Reading the interface between a nanobody and a MoaD/ThiS family protein

The target, a MoaD/ThiS family protein from Flexistipes: MIKVKIYGILRGYTGAAGLDLKNGITAAEIKSRLFGDKLDHSYIKVLLNGEHVDDKTVLADTSVSLFYIGGGGYPGG

The starting nanobody: DVQLQESGGGLVQAGGSLRLSCAASGSISSYIATGWWRQAPGKEREFVARIFYGEIIKLADSVKGRFTISIDSAENTLALQMNRLKPEDTAVYYCFAWDDVVYWGQGTQVTVSS

The two are predicted to dock like this:
């Protein structure tokens, strides 16, 4: 199972702070399933162990955190 | 106006420790991101550490295992514990807070002598 932790404004779209998904899907597929055509997906950050994962990364038996960074001025890191 | 104030900088011998603090005028735990960057003489500003939502920590590779970032909710401060300091850690350390707008502190000098 992929455990998905959801933060900030994203909770308003999912209605939950967490959910489970099947193994073998990409970070992009997580975004599509949870948010559809809502939000600019390039601002939805998917983190594994505090590190950004690429949209094409296939996930299995892990926990990821999702949050939205769409405002200007974030210094990175 | 959000104000950030760093403290705890100073001169320390290599191998020593320092603890930096960043006090915020608002609740430090309410920001989406808080963290530290540093700038050594003649170099570009460099990422050190940050926390998302008070939970999700990232450290730069150069400081992993030596530095720890934390939020002290009781003191309403962001802290950077720096152990096993090296001359290469010499820099001005800036705290930041971000909630769709970035706020920077004025910086605190850390000097590590050999």

The site includes the target's strand residues Y7, L47, F67 and Y68, helical I9 and R11, and the glycine-rich tail around Y74 and P75. Initially, the binder's CDR2 lies against the strands, while CDR3 and several framework residues meet the tail. Numbering is sequential along each chain, with no antibody scheme, and every change is in the binder. All structures and outcomes here are computed, not measured. The starting nanobody serves as the first working design.

For A33→D + Y53→F, predicted binding is weaker than the working design's. The model cannot place this mutant reliably. In CDR1, A33 lay against the target's Y74, where a charge may be costly to bury. In CDR2, Y53 covered the target's Y7, G8 and F67, and phenylalanine lacks its hydroxyl. Either change could be responsible.

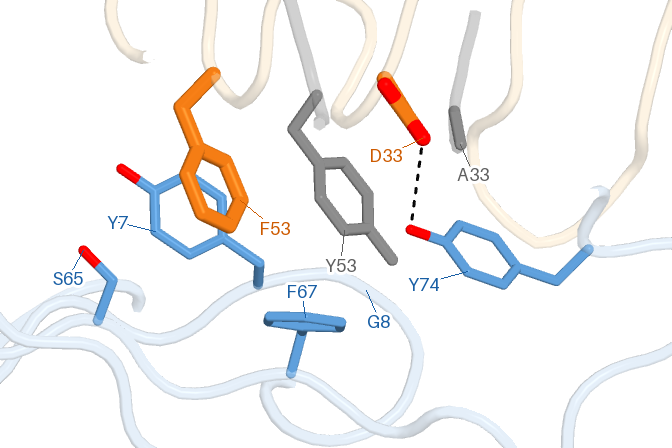
Y53→F + A33→D near the target's Y7, F67 and Y74, with old side chains gray, new ones orange and target residues blue. Here and below, any dashes link polar atoms that lie close in one sampled model; only those that persist from model to model count as bonds in the text.

With Y53→W + F96→H, modelled recognition of the target is poorer. Again no dependable pose emerges. Tryptophan may crowd the target's Y7 and F67, while histidine puts a more polar ring where CDR3's F96 rested on the target's P75.

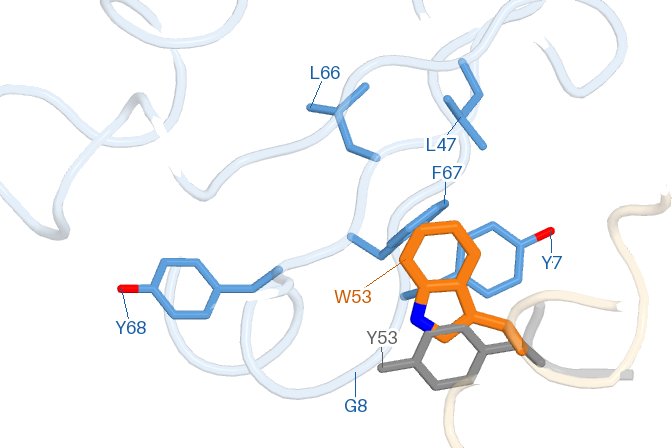
Y53→W, laid onto the earlier design's pose, near the target's Y7, G8 and F67.

In the F52→M + I57→H mutant, the binder's predicted hold is weaker. Its position on the target is uncertain. Of these CDR2 residues, F52 contacted the target's L47, F67, I69 and Y74, whereas I57 only grazed N49 and G50. Flexible methionine may fill that hydrophobic patch poorly, but the histidine could also matter.

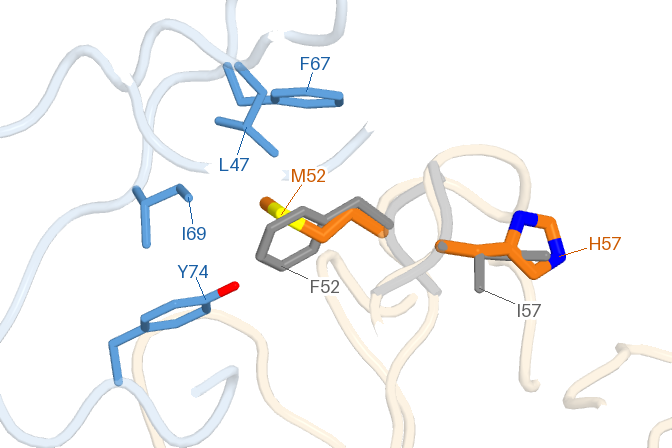
F52→M + I57→H near the target's L47, F67, I69 and Y74.

The predicted affinity conferred by Y53→I + D100→N far exceeds that of the working design. The pose shifts. I53 keeps contact with the target's Y7 and F67 and hydrogen-bonds to Y7 through its own backbone. In CDR3, D100 bonded to the target's G71 backbone; N100 reaches the backbone of Y68, G70 and G71, plausibly because an amide can donate hydrogen bonds as well as accept them.

CDR1 also engages, with S30 meeting the target's G8 and R11, and I32 meeting F67. The binder's F52 leaves the target's L47 and I69, and its R50 loses a bond to G50. This mutant becomes the working design.

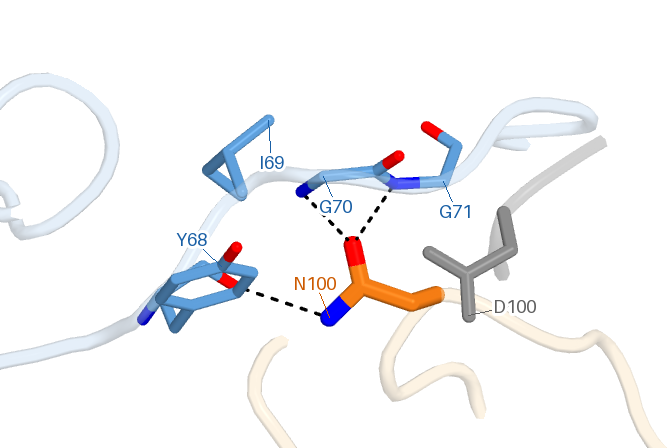
D100→N beside the target's Y68, I69, G70 and G71.

The F96→V + V102→S form is predicted to grip the target less tightly. Valine hardly reaches the target's P75, which the phenylalanine ring covered, and CDR3 position 102 stays marginal. The binder's W98 also loses its bond to the target's G72 backbone. Although the binder's K58 gains packing on the target's G77, the tail seems less well supported.

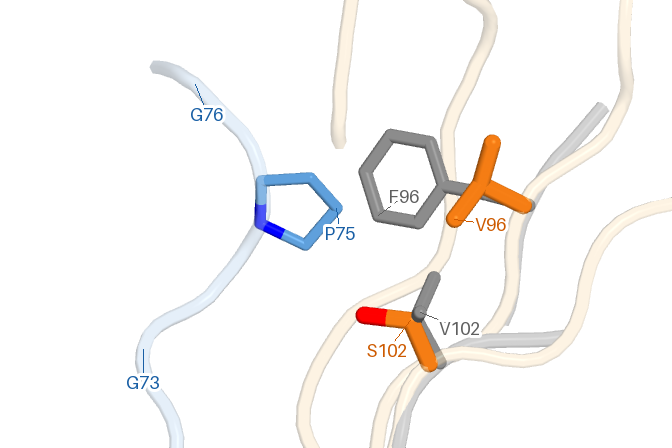
V102→S + F96→V near the target's G73, P75 and G76.

According to the model, I53→V + N100→Y greatly decreases binding. No settled pose is found. Valine shortens the side chain facing the target's Y7 and F67, and tyrosine replaces a compact amide with a ring that may not fit along the target's backbone at Y68, G70 and G71.

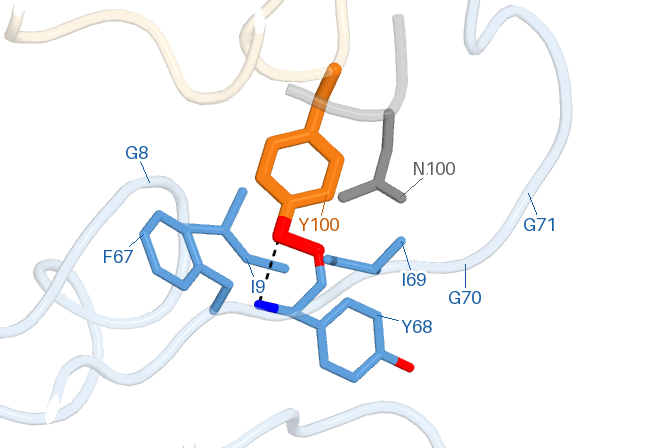
N100→Y near the target's Y68, I69, G70 and G71.

The S29→Q mutant is predicted to bind about as strongly as the working design. Both serine and glutamine at this CDR1 position merely brush the target's Y7 and R11, so the longer side chain appears to add little. S29 is kept.

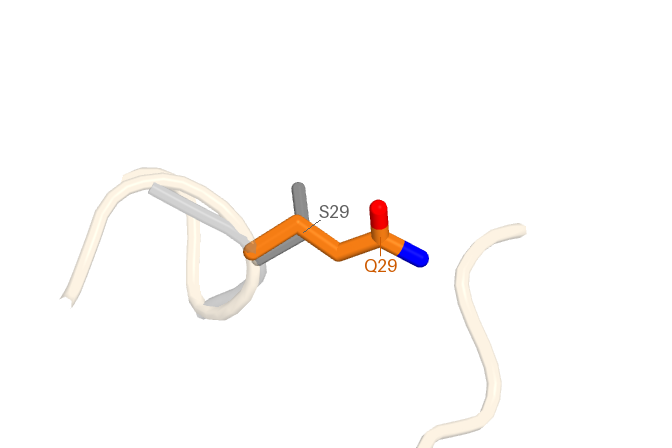
S29→Q, with no target residue close enough to be drawn.

With S30→E + N100→R, predicted recognition is far poorer. The model gives no trustworthy arrangement. S30 made a backbone-to-backbone bond with the target's G8 and lay against R11. Glutamate might complement that arginine, but the binder's new R100 may be too long for the space asparagine occupied. Their effects cannot be separated.

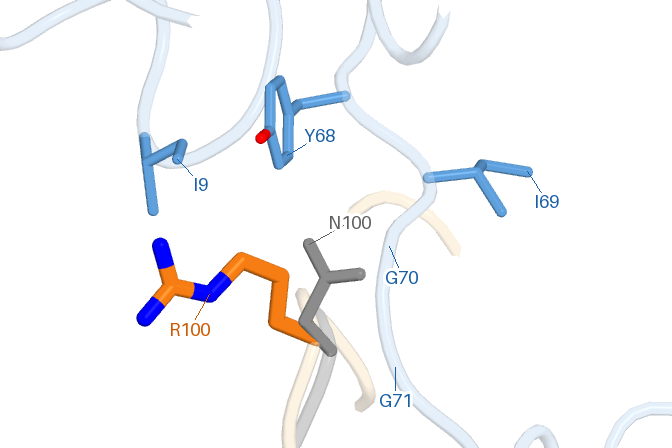
N100→R near the target's I9, Y68 and G71.

In the S29→T + K58→T mutant, the modelled hold on the target is weaker. T29 gains a hydrogen bond through its backbone to the target's R11, and the binder's R50 now touches Y74. In CDR2, however, threonine gives up the bond that K58 made to the target's terminal G77, probably for lack of reach. That loss may outweigh the gains.

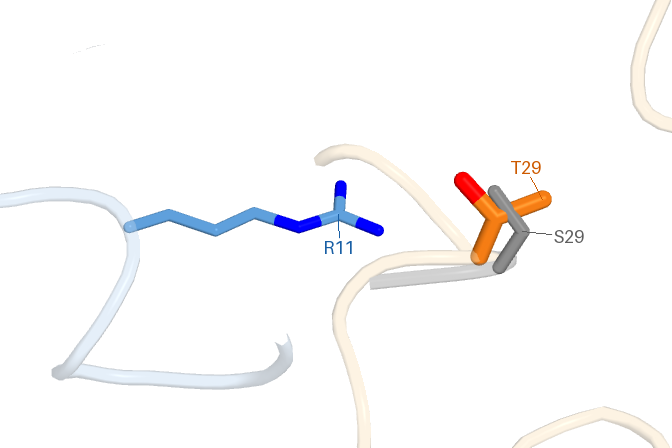
S29→T beside the target's R11.

The expected affinity of S30→Q + W98→K falls far below the working design's. The pose is unresolved. In CDR3, W98 spread across the target's I69, Y74 and P75 and bonded to the G72 backbone. A narrow, charged lysine seems a poor replacement for that broad ring, though glutamine near the target's R11 may contribute.

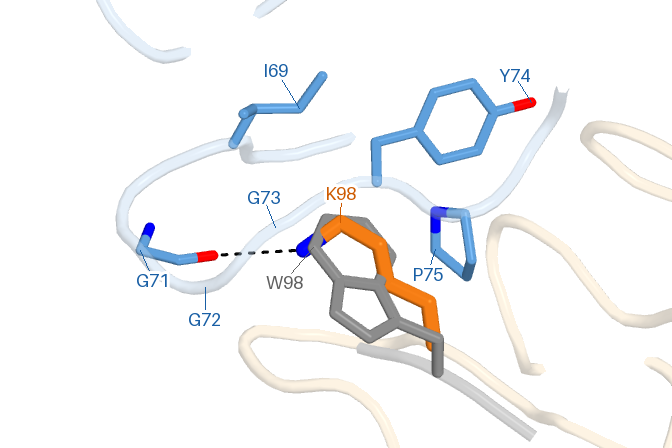
W98→K near the target's I69, G72, Y74 and P75.

The S27→A + R50→W form is predicted to grip far less tightly. It has no reliable placement. In CDR1, S27 scarcely met the target's R11, but CDR2's R50 hydrogen-bonded to the target's Y74 and the G76 backbone. Tryptophan lacks arginine's flexible reach and multiple donors, making it the likelier cause.

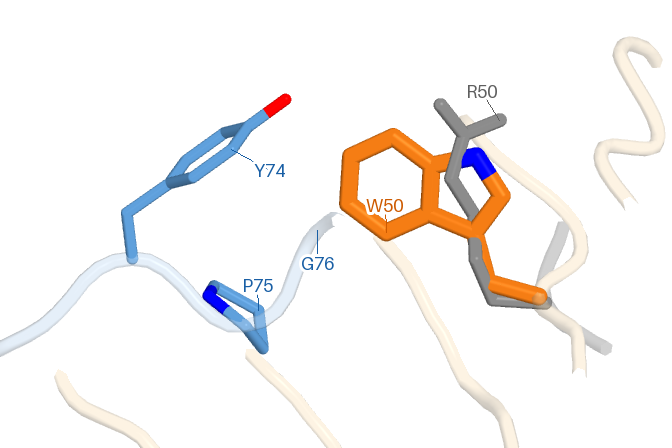
R50→W beside the target's Y74, P75 and G76.

According to the model, I53→Y sharply decreases binding. Restoring the original tyrosine alone leaves no convincing pose, so N100 is not sufficient for the earlier gain. In this design, isoleucine appears to fit against the target's Y7 and F67 better than a bulkier ring does.

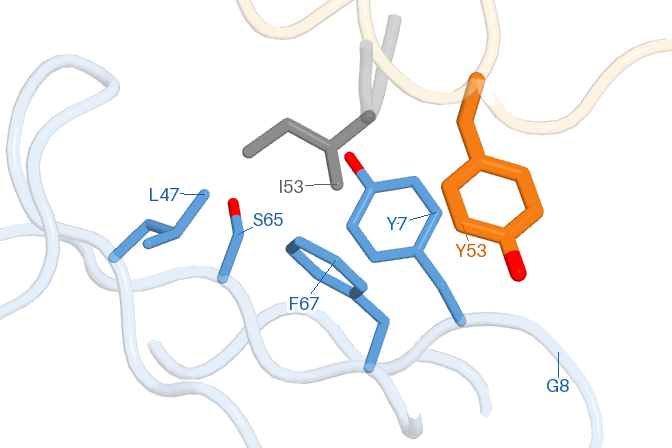
I53→Y near the target's Y7, L47 and F67.

For S30→T + V102→F, predicted binding is much weaker than the working design's. T30 preserves serine's contacts with the target's G8 and R11, and F102 now presses on P75. Yet the binder's W37 loses the target's P75, its A33 moves from Y74 to P75, and its W98 loses the bond to G72. The added ring may disturb the seating of the tail.

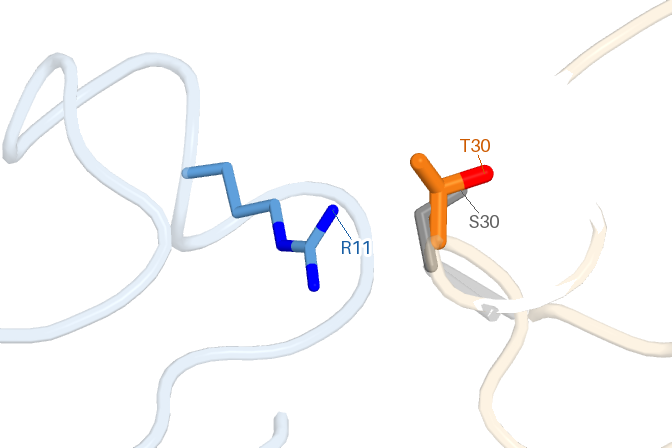
S30→T beside the target's R11.

With F96→V alone, modelled recognition is far poorer. The complex cannot be placed with confidence, which supports a need for the ring against the target's P75. The contacts do not explain why the same change cost less alongside V102→S.

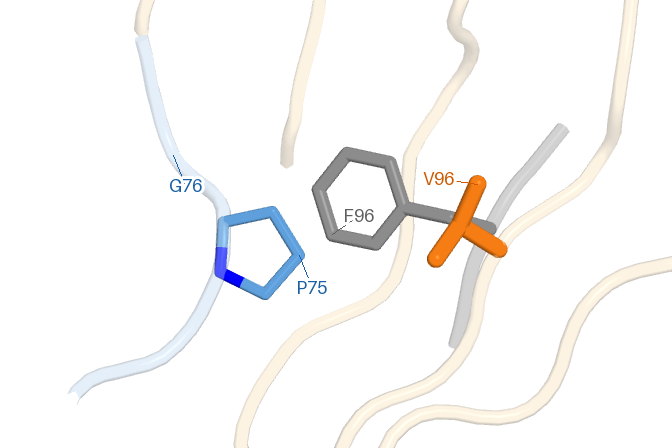
F96→V near the target's P75 and G76.

In the Y31→F mutant, the binder's predicted hold is stronger. This CDR1 residue only skims the target's Y7 with or without its hydroxyl, so the contacts offer no explanation. F31 is carried into the working design.

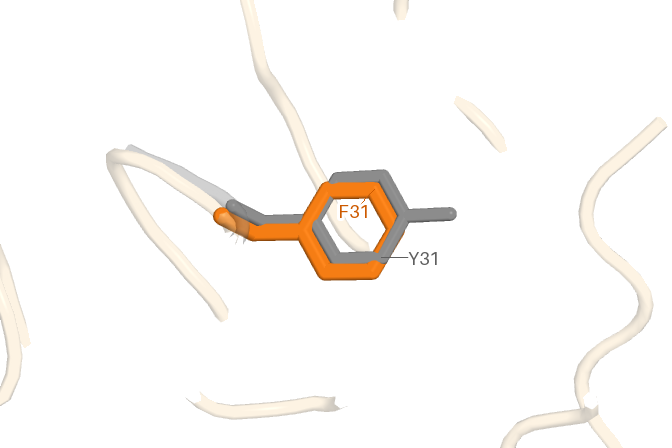
Y31→F, with no target residue near enough to be drawn.

The predicted affinity conferred by S30→D + F52→L far exceeds the working design's. D30 forms a salt bridge with the target's R11, while the backbone bond to G8 disappears. L52 keeps the target's F67 but releases Y74. Around them, the binder's I32 gains the target's Y7, its I56 gains L47, and its E55 bonds to the G50 backbone. The binder's A33 leaves the target's Y74, its I53 loses the backbone bond to Y7, and its E55 loses a salt bridge with K5. Charge pairing and a smaller hydrophobic side chain may both help, but neither is isolated. Both changes are kept.

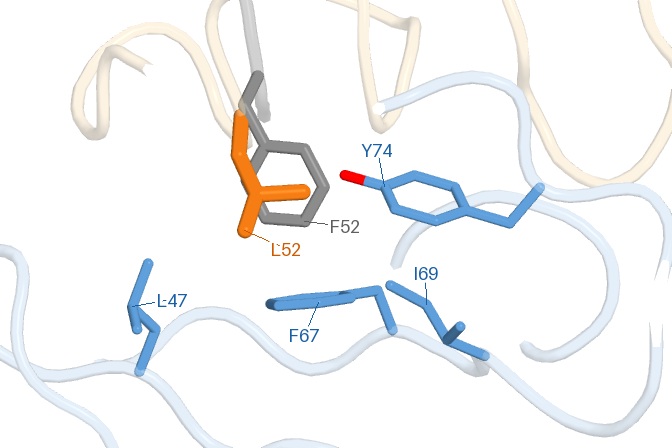
F52→L near the target's L47, F67, I69 and Y74.

The best design overall carries S30→D + Y31→F + F52→L + Y53→I + D100→N. It has a confidently modelled interface and is predicted to bind far better than the starting nanobody.

Its sequence is: DVQLQESGGGLVQAGGSLRLSCAASGSISDFIATGWWRQAPGKEREFVARILIGEIIKLADSVKGRFTISIDSAENTLALQMNRLKPEDTAVYYCFAWDNVVYWGQGTQVTVSS

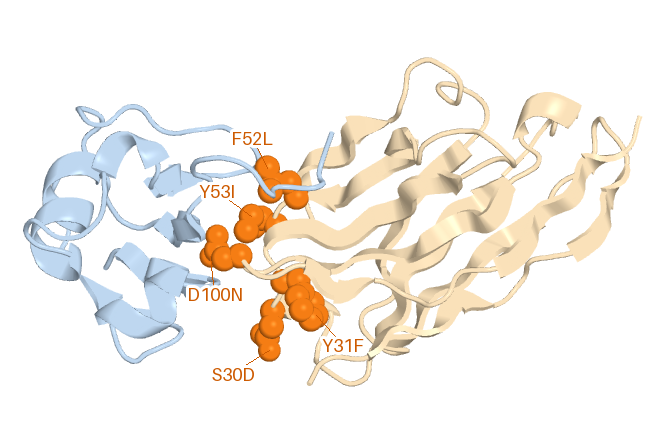
The whole final complex, with the target pale blue, the binder pale orange and side chains that differ from the start as orange spheres.

Against the target's Y7, L47 and F67, the predictions favor aliphatic binder residues: I53 most clearly, accompanied by I32, L52 and I56. They favor aspartate at binder position 30 facing the target's R11, and a compact amide at 100, which ends up bonding to the target's I9 and Y68 backbone, though each arrived with a second change. Phenylalanine is preferred to tyrosine at binder position 31.

The target's tail appears to want the binder's aromatic W37, F47, F96 and W98 around it, with the long donors R50 and K58 reaching its backbone. The clearest things to avoid are tyrosine at 53 in this pose and valine at 96. On the weaker evidence of paired changes, the predictions also disfavor bulky replacements at 100 or 102 and giving up R50, K58 or W98.